# Side-chain swaps in a minibinder against a Henriciella N-acetyltransferase

The site on this N-acetyltransferase from Henriciella posed a mixed chemical problem. Its helices presented nonpolar side chains interspersed with arginine and lysine, while the adjoining loops, rich in glycine and serine, offered mostly backbone and small polar groups. An 80-residue minibinder had to meet both kinds of surface at once.

Target sequence: MAELPLTRNRTSPEREAAIREAVRRADQVPSSGASSRLATIEDAPALFELLDHPGVRDWIYSLPRPLTLEGVRAYIETCVSRRERGEVLLSLNFDEEGRVSGFSEVHIWPEWAAGEVAGAMRPDLQNKGQGGSGMAAMFTWMFETFDLDLISNTTALDNVRIQSLFRKTGCEYKGDIESRRPDGTTRASQVWEVTREVWFERLGRTA

Starting binder sequence: SILEDNINFLRLVFEDDPELFELAKDMLRRSRTGIVFVFFSDDGDDEDGPPYVLIFDVSPEEMEEFLRQYRAIVEAKRRQ

Backbone model:
Amino acid sequence: MAELPLTRNRTSPEREAAIREAVRRADQVPSSGASSRLATIEDAPALFELLDHPGVRDWIYSLPRPLTLEGVRAYIETCVSRRERGEVLLSLNFDEEGRVSGFSEVHIWPEWAAGEVAGAMRPDLQNKGQGGSGMAAMFTWMFETFDLDLISNTTALDNVRIQSLFRKTGCEYKGDIESRRPDGTTRASQVWEVTREVWFERLGRTA
Amino acid sequence: SILEDNINFLRLVFEDDPELFELAKDMLRRSRTGIVFVFFSDDGDDEDGPPYVLIFDVSPEEMEEFLRQYRAIVEAKRRQ
Repeated sequence: MAELPLTRNRTSPEREAAIREAVRRADQVPSSGASSRLATIEDAPALFELLDHPGVRDWIYSLPRPLTLEGVRAYIETCVSRRERGEVLLSLNFDEEGRVSGFSEVHIWPEWAAGEVAGAMRPDLQNKGQGGSGMAAMFTWMFETFDLDLISNTTALDNVRIQSLFRKTGCEYKGDIESRRPDGTTRASQVWEVTREVWFERLGRTA
Repeated sequence: SILEDNINFLRLVFEDDPELFELAKDMLRRSRTGIVFVFFSDDGDDEDGPPYVLIFDVSPEEMEEFLRQYRAIVEAKRRQ
């Protein structure tokens, strides 16, 4: 589940509706090197296989424990329902054998013109370039496609390399939060946010 | 363009290392997509997760050569 942004500037009702419509119209999330498409309920077994992989399940603090096929099916149903409300896109990436190699959940808060992306990839170094769009392409696409003002990111307190990456690309540290796991335990996370204006300025484009 | 956005992203990542920036930019221009990927560990246990690395949509041989050249540049700077 996505964490709420700390900056919460309300959008107009007209803009909120336009953002929701843009989410409903989107039929894919940017990806390279691999086939990708939005998830359907029939994808639950393949997504479960990815999420149950030891190198994946421990990385996603928000997953239920134990992870079950029925839980994954319910997750996809929730994402499909939230897409209809203009709030979520769940995208899957597929390897050459047709197995799910990664996923992306793009979460949009139309009322604040804000977004976040989360996801995971199977740790397979031989499939380099599969299952992702890269930070630059993803953030640019989110800002432009959904007319967002803000992208929110979270990371662990001790992940100094991603913190450095956030700082260099114009993200601003906003504070610590407690991210809740399904079992009620928490972990501390840093929230980093970047505005549309700063992002495109840092990329050398006019706003 | 997607390529230009990713070049500018690399410029930010390597703002302190022009030689590494030029190496990464060359790889990006040779890549099929013009997109650079970043992989990183989220929970601090980096033995089982990928480290922070740059990945380009190039052949495995080209990717290995990039890493070799990257390490050589870093090592040469350490000697200065």

All structures and outcomes described here were computed, and none was measured. Each variant carried one swap and was compared with the parent, meaning the best design up to that point.

## 1. D42M

Scoring D42M suggested essentially unchanged binding to the target. In the parent, D42 sat in a binder loop and formed a salt bridge with target R187. Methionine, which has no charge, gave up that pairing and found no lasting partner of its own, so the salt bridge probably contributed little. The swap was not kept.

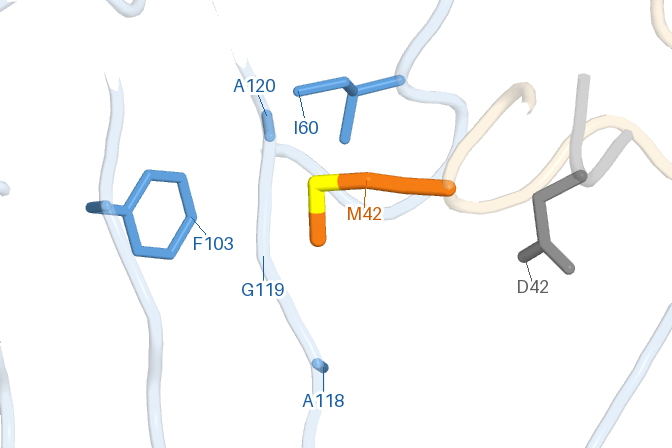
D42M with the parent laid onto the new pose, showing the old side chain in gray, the new one in orange, and target I60, F103, A118, G119 and A120 in blue. Here and below, any dashes link polar atoms that lie close in one sampled model; the description keeps to bonds found in a majority of the models.

## 2. N6Q

Our calculations indicated that N6Q was roughly neutral toward complex formation. N6, in the binder's first helix, only grazed target A136 and A137, and glutamine did the same. The swap preserved the amide and added one methylene, a length that this peripheral position seemed to accept without using. The parent stayed as it was.

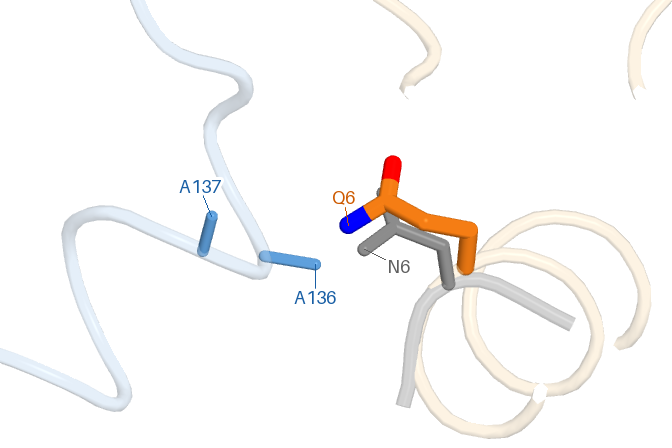
The binder's N6Q swap beside target A136 and A137.

## 3. F40P

The binder received F40P, and the predicted outcome for binding was an improvement. Both phenylalanine and proline at this position in the first strand rested against target I162. The differences appeared elsewhere: binder V13 gained contact with target L165, binder I35 with target A137, and binder F37 with target M121.

Proline is smaller than phenylalanine and restricts the backbone, so it may have let the binder settle closer while preserving the local nonpolar contact. This variant became the parent.

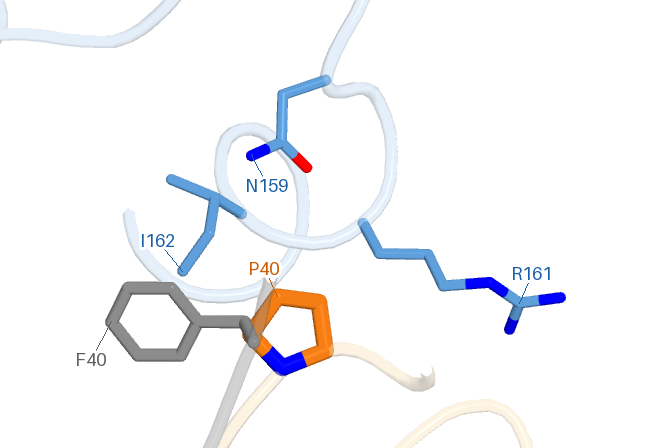
The binder's F40P swap with target N159, R161 and I162.

## 4. N8E

N8E was predicted to be about neutral for binding. From the first helix, binder N8 lay against target L203 and formed a hydrogen bond to its backbone. Glutamate kept the packing but lost the bond, as might be expected of a carboxylate with no hydrogen to donate. That bond therefore appeared dispensable, at least with another polar residue in place. N8 was retained.

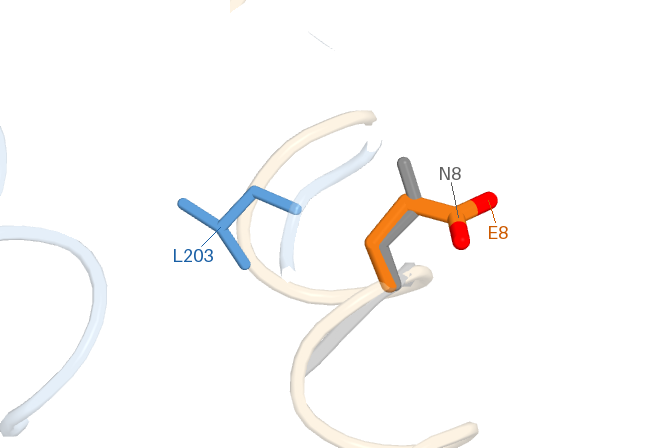
The binder's N8E swap next to target L203.

## 5. D57E

The D57E form of the binder was modelled to grip the target less tightly. In this parent, the loop residue D57 only brushed target S32, G33, G129 and Q130. The longer glutamate reached target S32, packing against it and forming a hydrogen bond.

However, binder V13 lost its contact with target L165, and binder I35 its contact with target A137. Accommodating the extra length plausibly shifted the binder, trading nonpolar packing for one polar link. The swap was dropped.

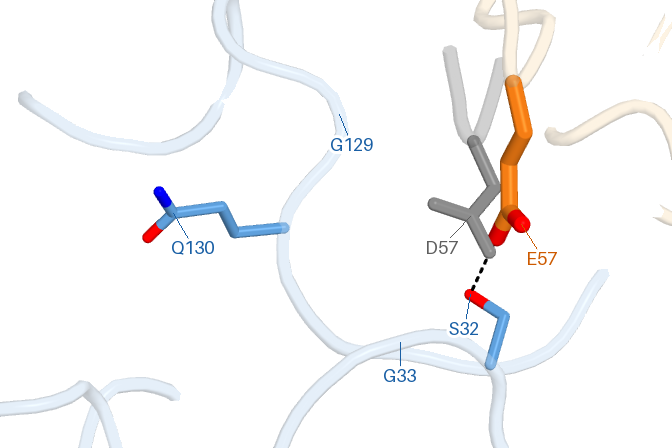
The binder's D57E swap among target S32, G33, G129 and Q130.

## 6. N8I

Scoring N8I suggested poorer binding to the target. Isoleucine still leaned on target L203, but its side chain could not make asparagine's hydrogen bond to the backbone. Elsewhere, binder D5 gained packing against target R205, while binder F37 came away from target G132.

Glutamate had lost the same hydrogen bond without penalty, so that loss alone was an unlikely cause. Isoleucine's branched, nonpolar side chain may have suited this helical position less well. The parent was unchanged.

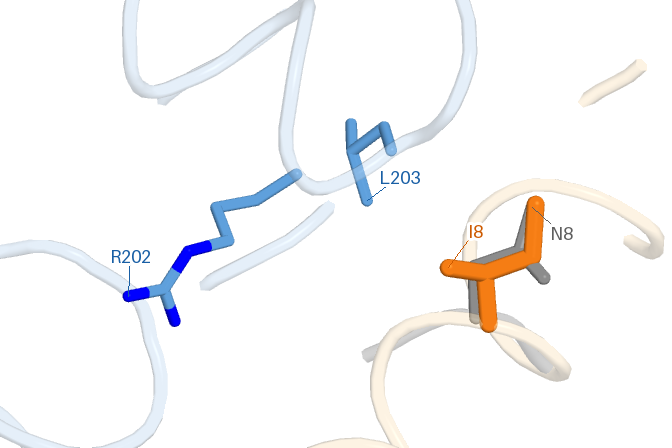
The binder's N8I swap with target R202 and L203.

## 7. N6V

Our calculations indicated that N6V strongly disfavored complex formation. Binder N6 had made only glancing contact with target A136 and A137, and the valine variant could not be placed reliably on the target, leaving no new contacts to interpret.

Since glutamine was tolerated here, the first helix may have needed a polar residue at this position, or one without branching next to the backbone. That explanation remained tentative, and the swap was discarded.

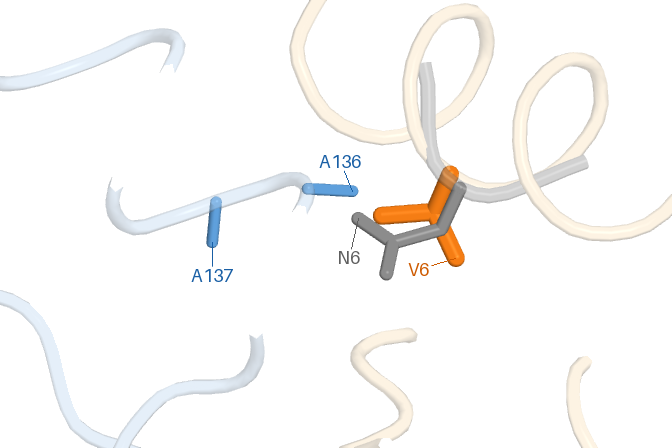
The binder's N6V swap with target A136 and A137.

## 8. I55K

I55K was introduced into the binder, and the computed outcome for binding was little or no change. I55, in the second strand, lay against target Q126 and G129. Lysine packed against target Q126 and N127 instead, with hydrogen bonds to N127 and to the backbone of Q126. Those bonds may only have repaid the cost of restraining a flexible side chain and drawing its charge partly out of water. The parent kept I55.

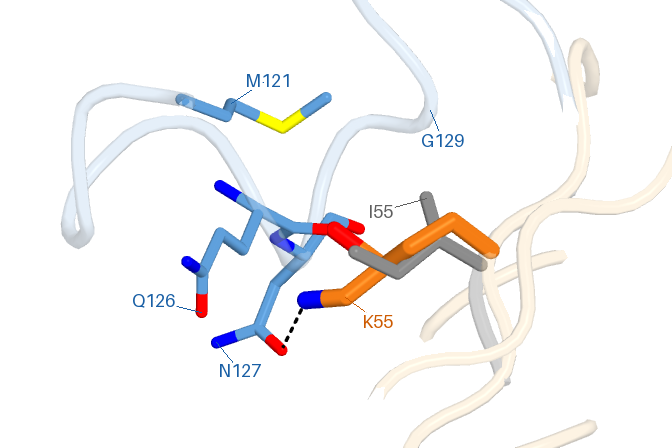
The binder's I55K swap near target M121, Q126, N127 and G129.

## 9. L67D

L67D was predicted to be favorable for binding. Neither leucine nor aspartate at this position in the binder's third helix made persistent contact with the target, so the contacts did not explain the gain. An effect on the binder's own conformation or overall charge was possible. The swap was carried forward with F40P.

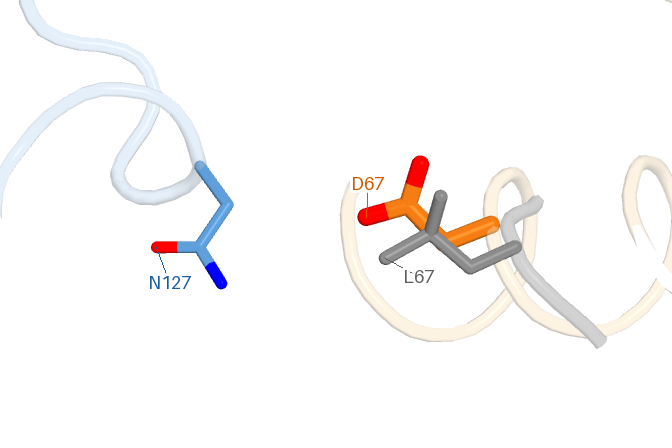
The binder's L67D swap, shown with target N127.

## 10. F37Q

The F37Q form of the binder was expected to grip the target more tightly. From the first strand, the ring of binder F37 had covered target S32, G132, S133 and G134. Glutamine touched only G132 and G134 of that group.

This stretch of the target offered polar backbone and serine hydroxyls, with little hydrocarbon for an aromatic ring to bury. A slimmer, polar amide probably matched it better despite the smaller footprint. F37Q joined F40P and L67D in the parent.

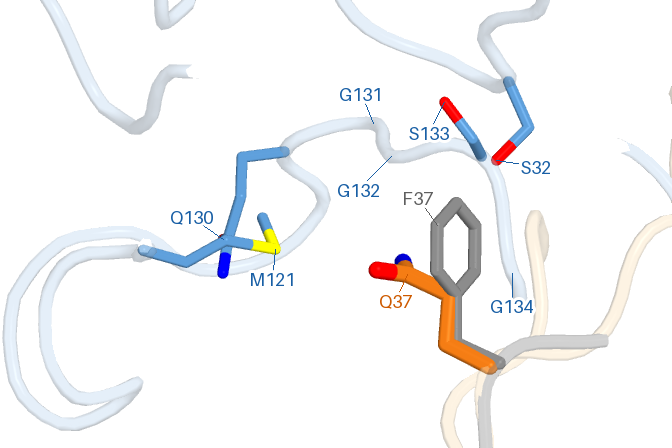
The binder's F37Q swap with target S32, M121 and the loop from Q130 to G134.

## 11. F9H

Scoring F9H suggested weaker binding to the target. F9 projected from the binder's first helix onto a largely nonpolar patch formed by target M135, A136, T169 and W199. Histidine held on to M135 and A136 but lost T169 and W199. Its smaller, more polar ring apparently could not cover the whole patch, and the parent kept F9.

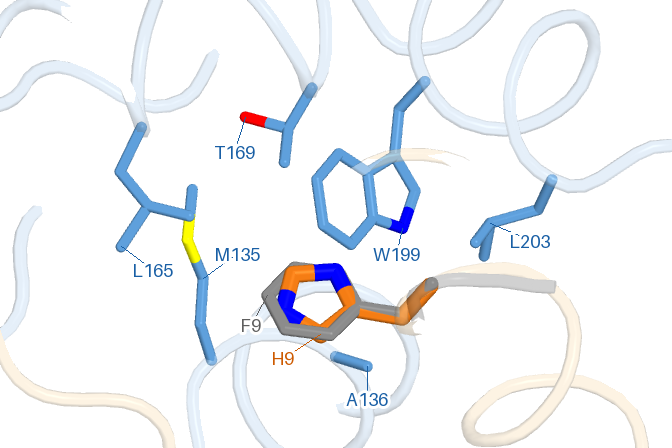
The binder's F9H swap among target M135, A136, L165, T169, W199 and L203.

## 12. I35S

Our calculations indicated that I35S disfavored complex formation. In a binder loop, I35 spanned target S32 and A137. Serine merely skimmed those residues and target G134, and a new contact between binder Q37 and target S133 did not make up the difference. Isoleucine's hydrocarbon bulk probably filled a space between a target loop and helix that serine left open. The swap was not adopted.

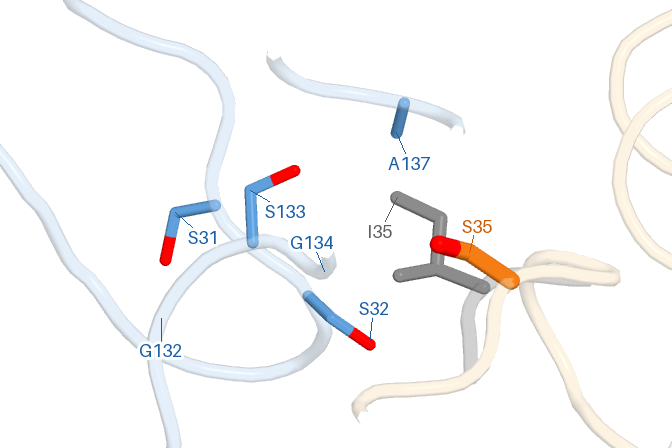
The binder's I35S swap with target S31, S32, G132, S133, G134 and A137.

## 13. F9M

The binder was given F9M, and the predicted outcome for binding was a decline. Like histidine, methionine preserved the contacts with target M135 and A136 and lost those with target T169 and W199. Because methionine is nonpolar, hydrophobicity alone seemed insufficient. Together, the two swaps pointed to a need for the breadth and shape of the phenyl ring, and F9 stayed.

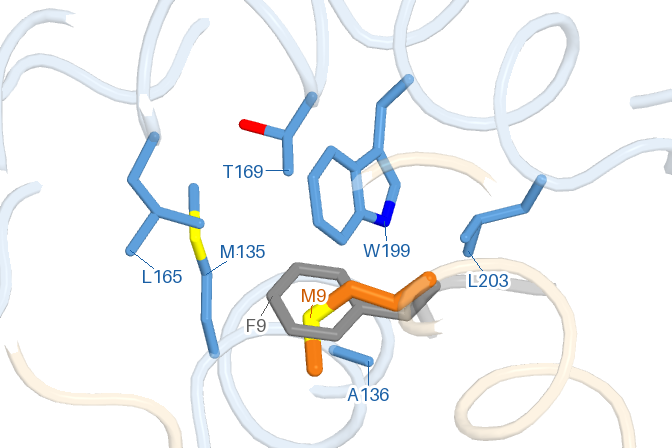
The binder's F9M swap among target M135, A136, L165, T169, W199 and L203.

## 14. G44D

G44D was computed to be roughly neutral for binding. The binder's loop glycine had no stable contact with the target, and aspartate came only fleetingly against target R161, without forming a salt bridge. Binder Q37 gained a hydrogen bond to the backbone of target Q130, but this brought no clear overall benefit. G44 remained in the parent.

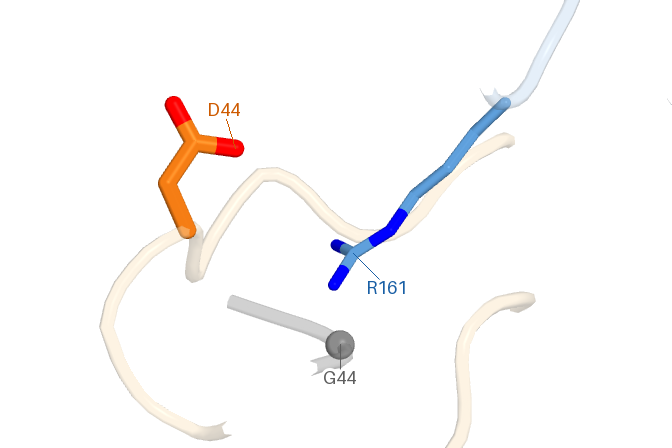
The binder's G44D swap near target R161, with the parent laid onto the new pose.

## 15. D57L

The D57L form of the binder was predicted to hold the target less tightly. In the current parent, binder D57 sat against target S32 and formed a hydrogen bond to the backbone of target G33. Leucine lost both interactions and lay against target G129 instead, while binder Q37 picked up contact with target S133.

Leucine lacked a hydrogen-bonding group, and the earlier glutamate had kept the charge but added length. The position thus appeared to prefer a side chain that was both short and polar. D57 was kept.

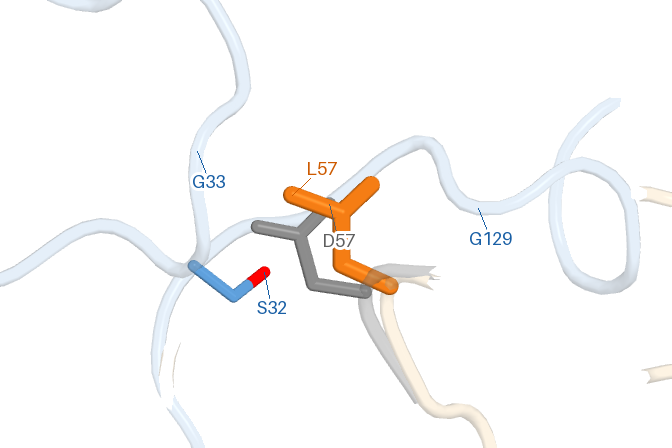
The binder's D57L swap with target S32, G33 and G129.

## 16. D42H

Scoring D42H suggested much the same binding as the parent's. By this stage, binder D42 no longer paired with target R187 and only grazed target W59 and R161. Histidine retained just a light touch on R161. As with methionine, removing the negative charge made little difference, consistent with a loosely engaged loop position. The swap was not carried forward.

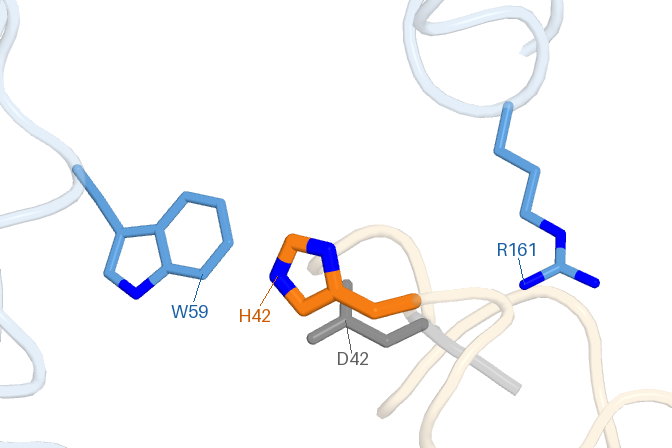
The binder's D42H swap beside target W59 and R161.

## 17. D45E

Our calculations indicated that D45E was about neutral toward complex formation. Neither acid at this binder loop position engaged the target consistently. With the charge preserved and no partner for the longer side chain, there was presumably little to gain or lose, and the parent stood.

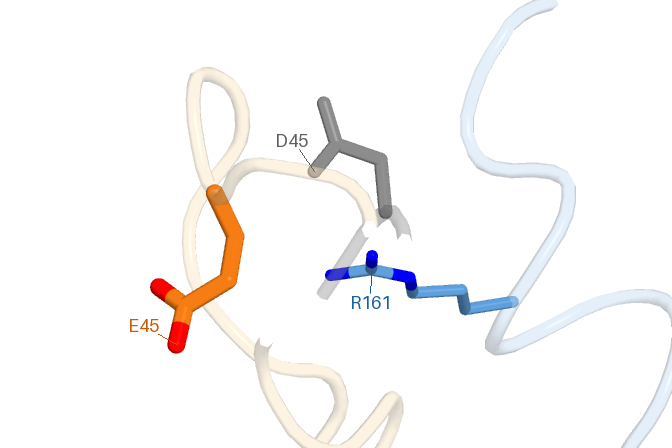
The binder's D45E swap and target R161, with the parent laid onto the new pose.

## The best design

The best design of the series combined F37Q, F40P and L67D. Its predicted binding was far better than that of the starting binder, and its interface was modelled with confidence.

Final binder sequence: SILEDNINFLRLVFEDDPELFELAKDMLRRSRTGIVQVFPSDDGDDEDGPPYVLIFDVSPEEMEEFDRQYRAIVEAKRRQ

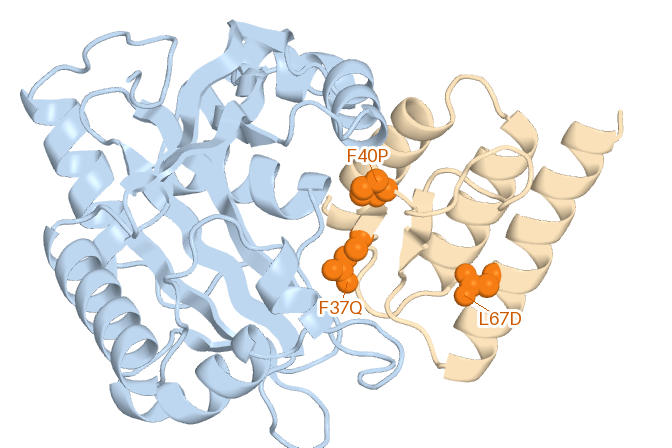
The whole final complex, with the target in pale blue, the binder in pale orange, and the side chains changed by F37Q, F40P and L67D as orange spheres.

## What this target wanted from a binder

Against the target's helices, the predictions favored nonpolar packing. Binder F9 covered target M135, A136, T169 and W199, and neither histidine nor methionine matched it. Against target I162, compact P40 was preferred to phenylalanine. Several untested binder residues completed this face: L12 met target T169 and R202, V13 and V38 met target L165, Y52 formed hydrogen bonds with target S164 and the R161 backbone, and D5 paired with target R205.

Along the target's glycine- and serine-rich loops, the predictions favored glutamine over phenylalanine at binder position 37, a short aspartate at 57, and the bulk of isoleucine at 35. Away from the interface, aspartate was preferred to leucine at binder position 67. Binder positions 42, 44, 45 and 55 tolerated the swaps tried, and extra hydrogen bonds alone did not ensure a gain.

The swaps to avoid, by these predictions, were those that shrank the footprint of binder F9 or I35, lengthened binder D57 or made it nonpolar, or put a β-branched hydrophobic residue in place of binder N8 or, above all, N6.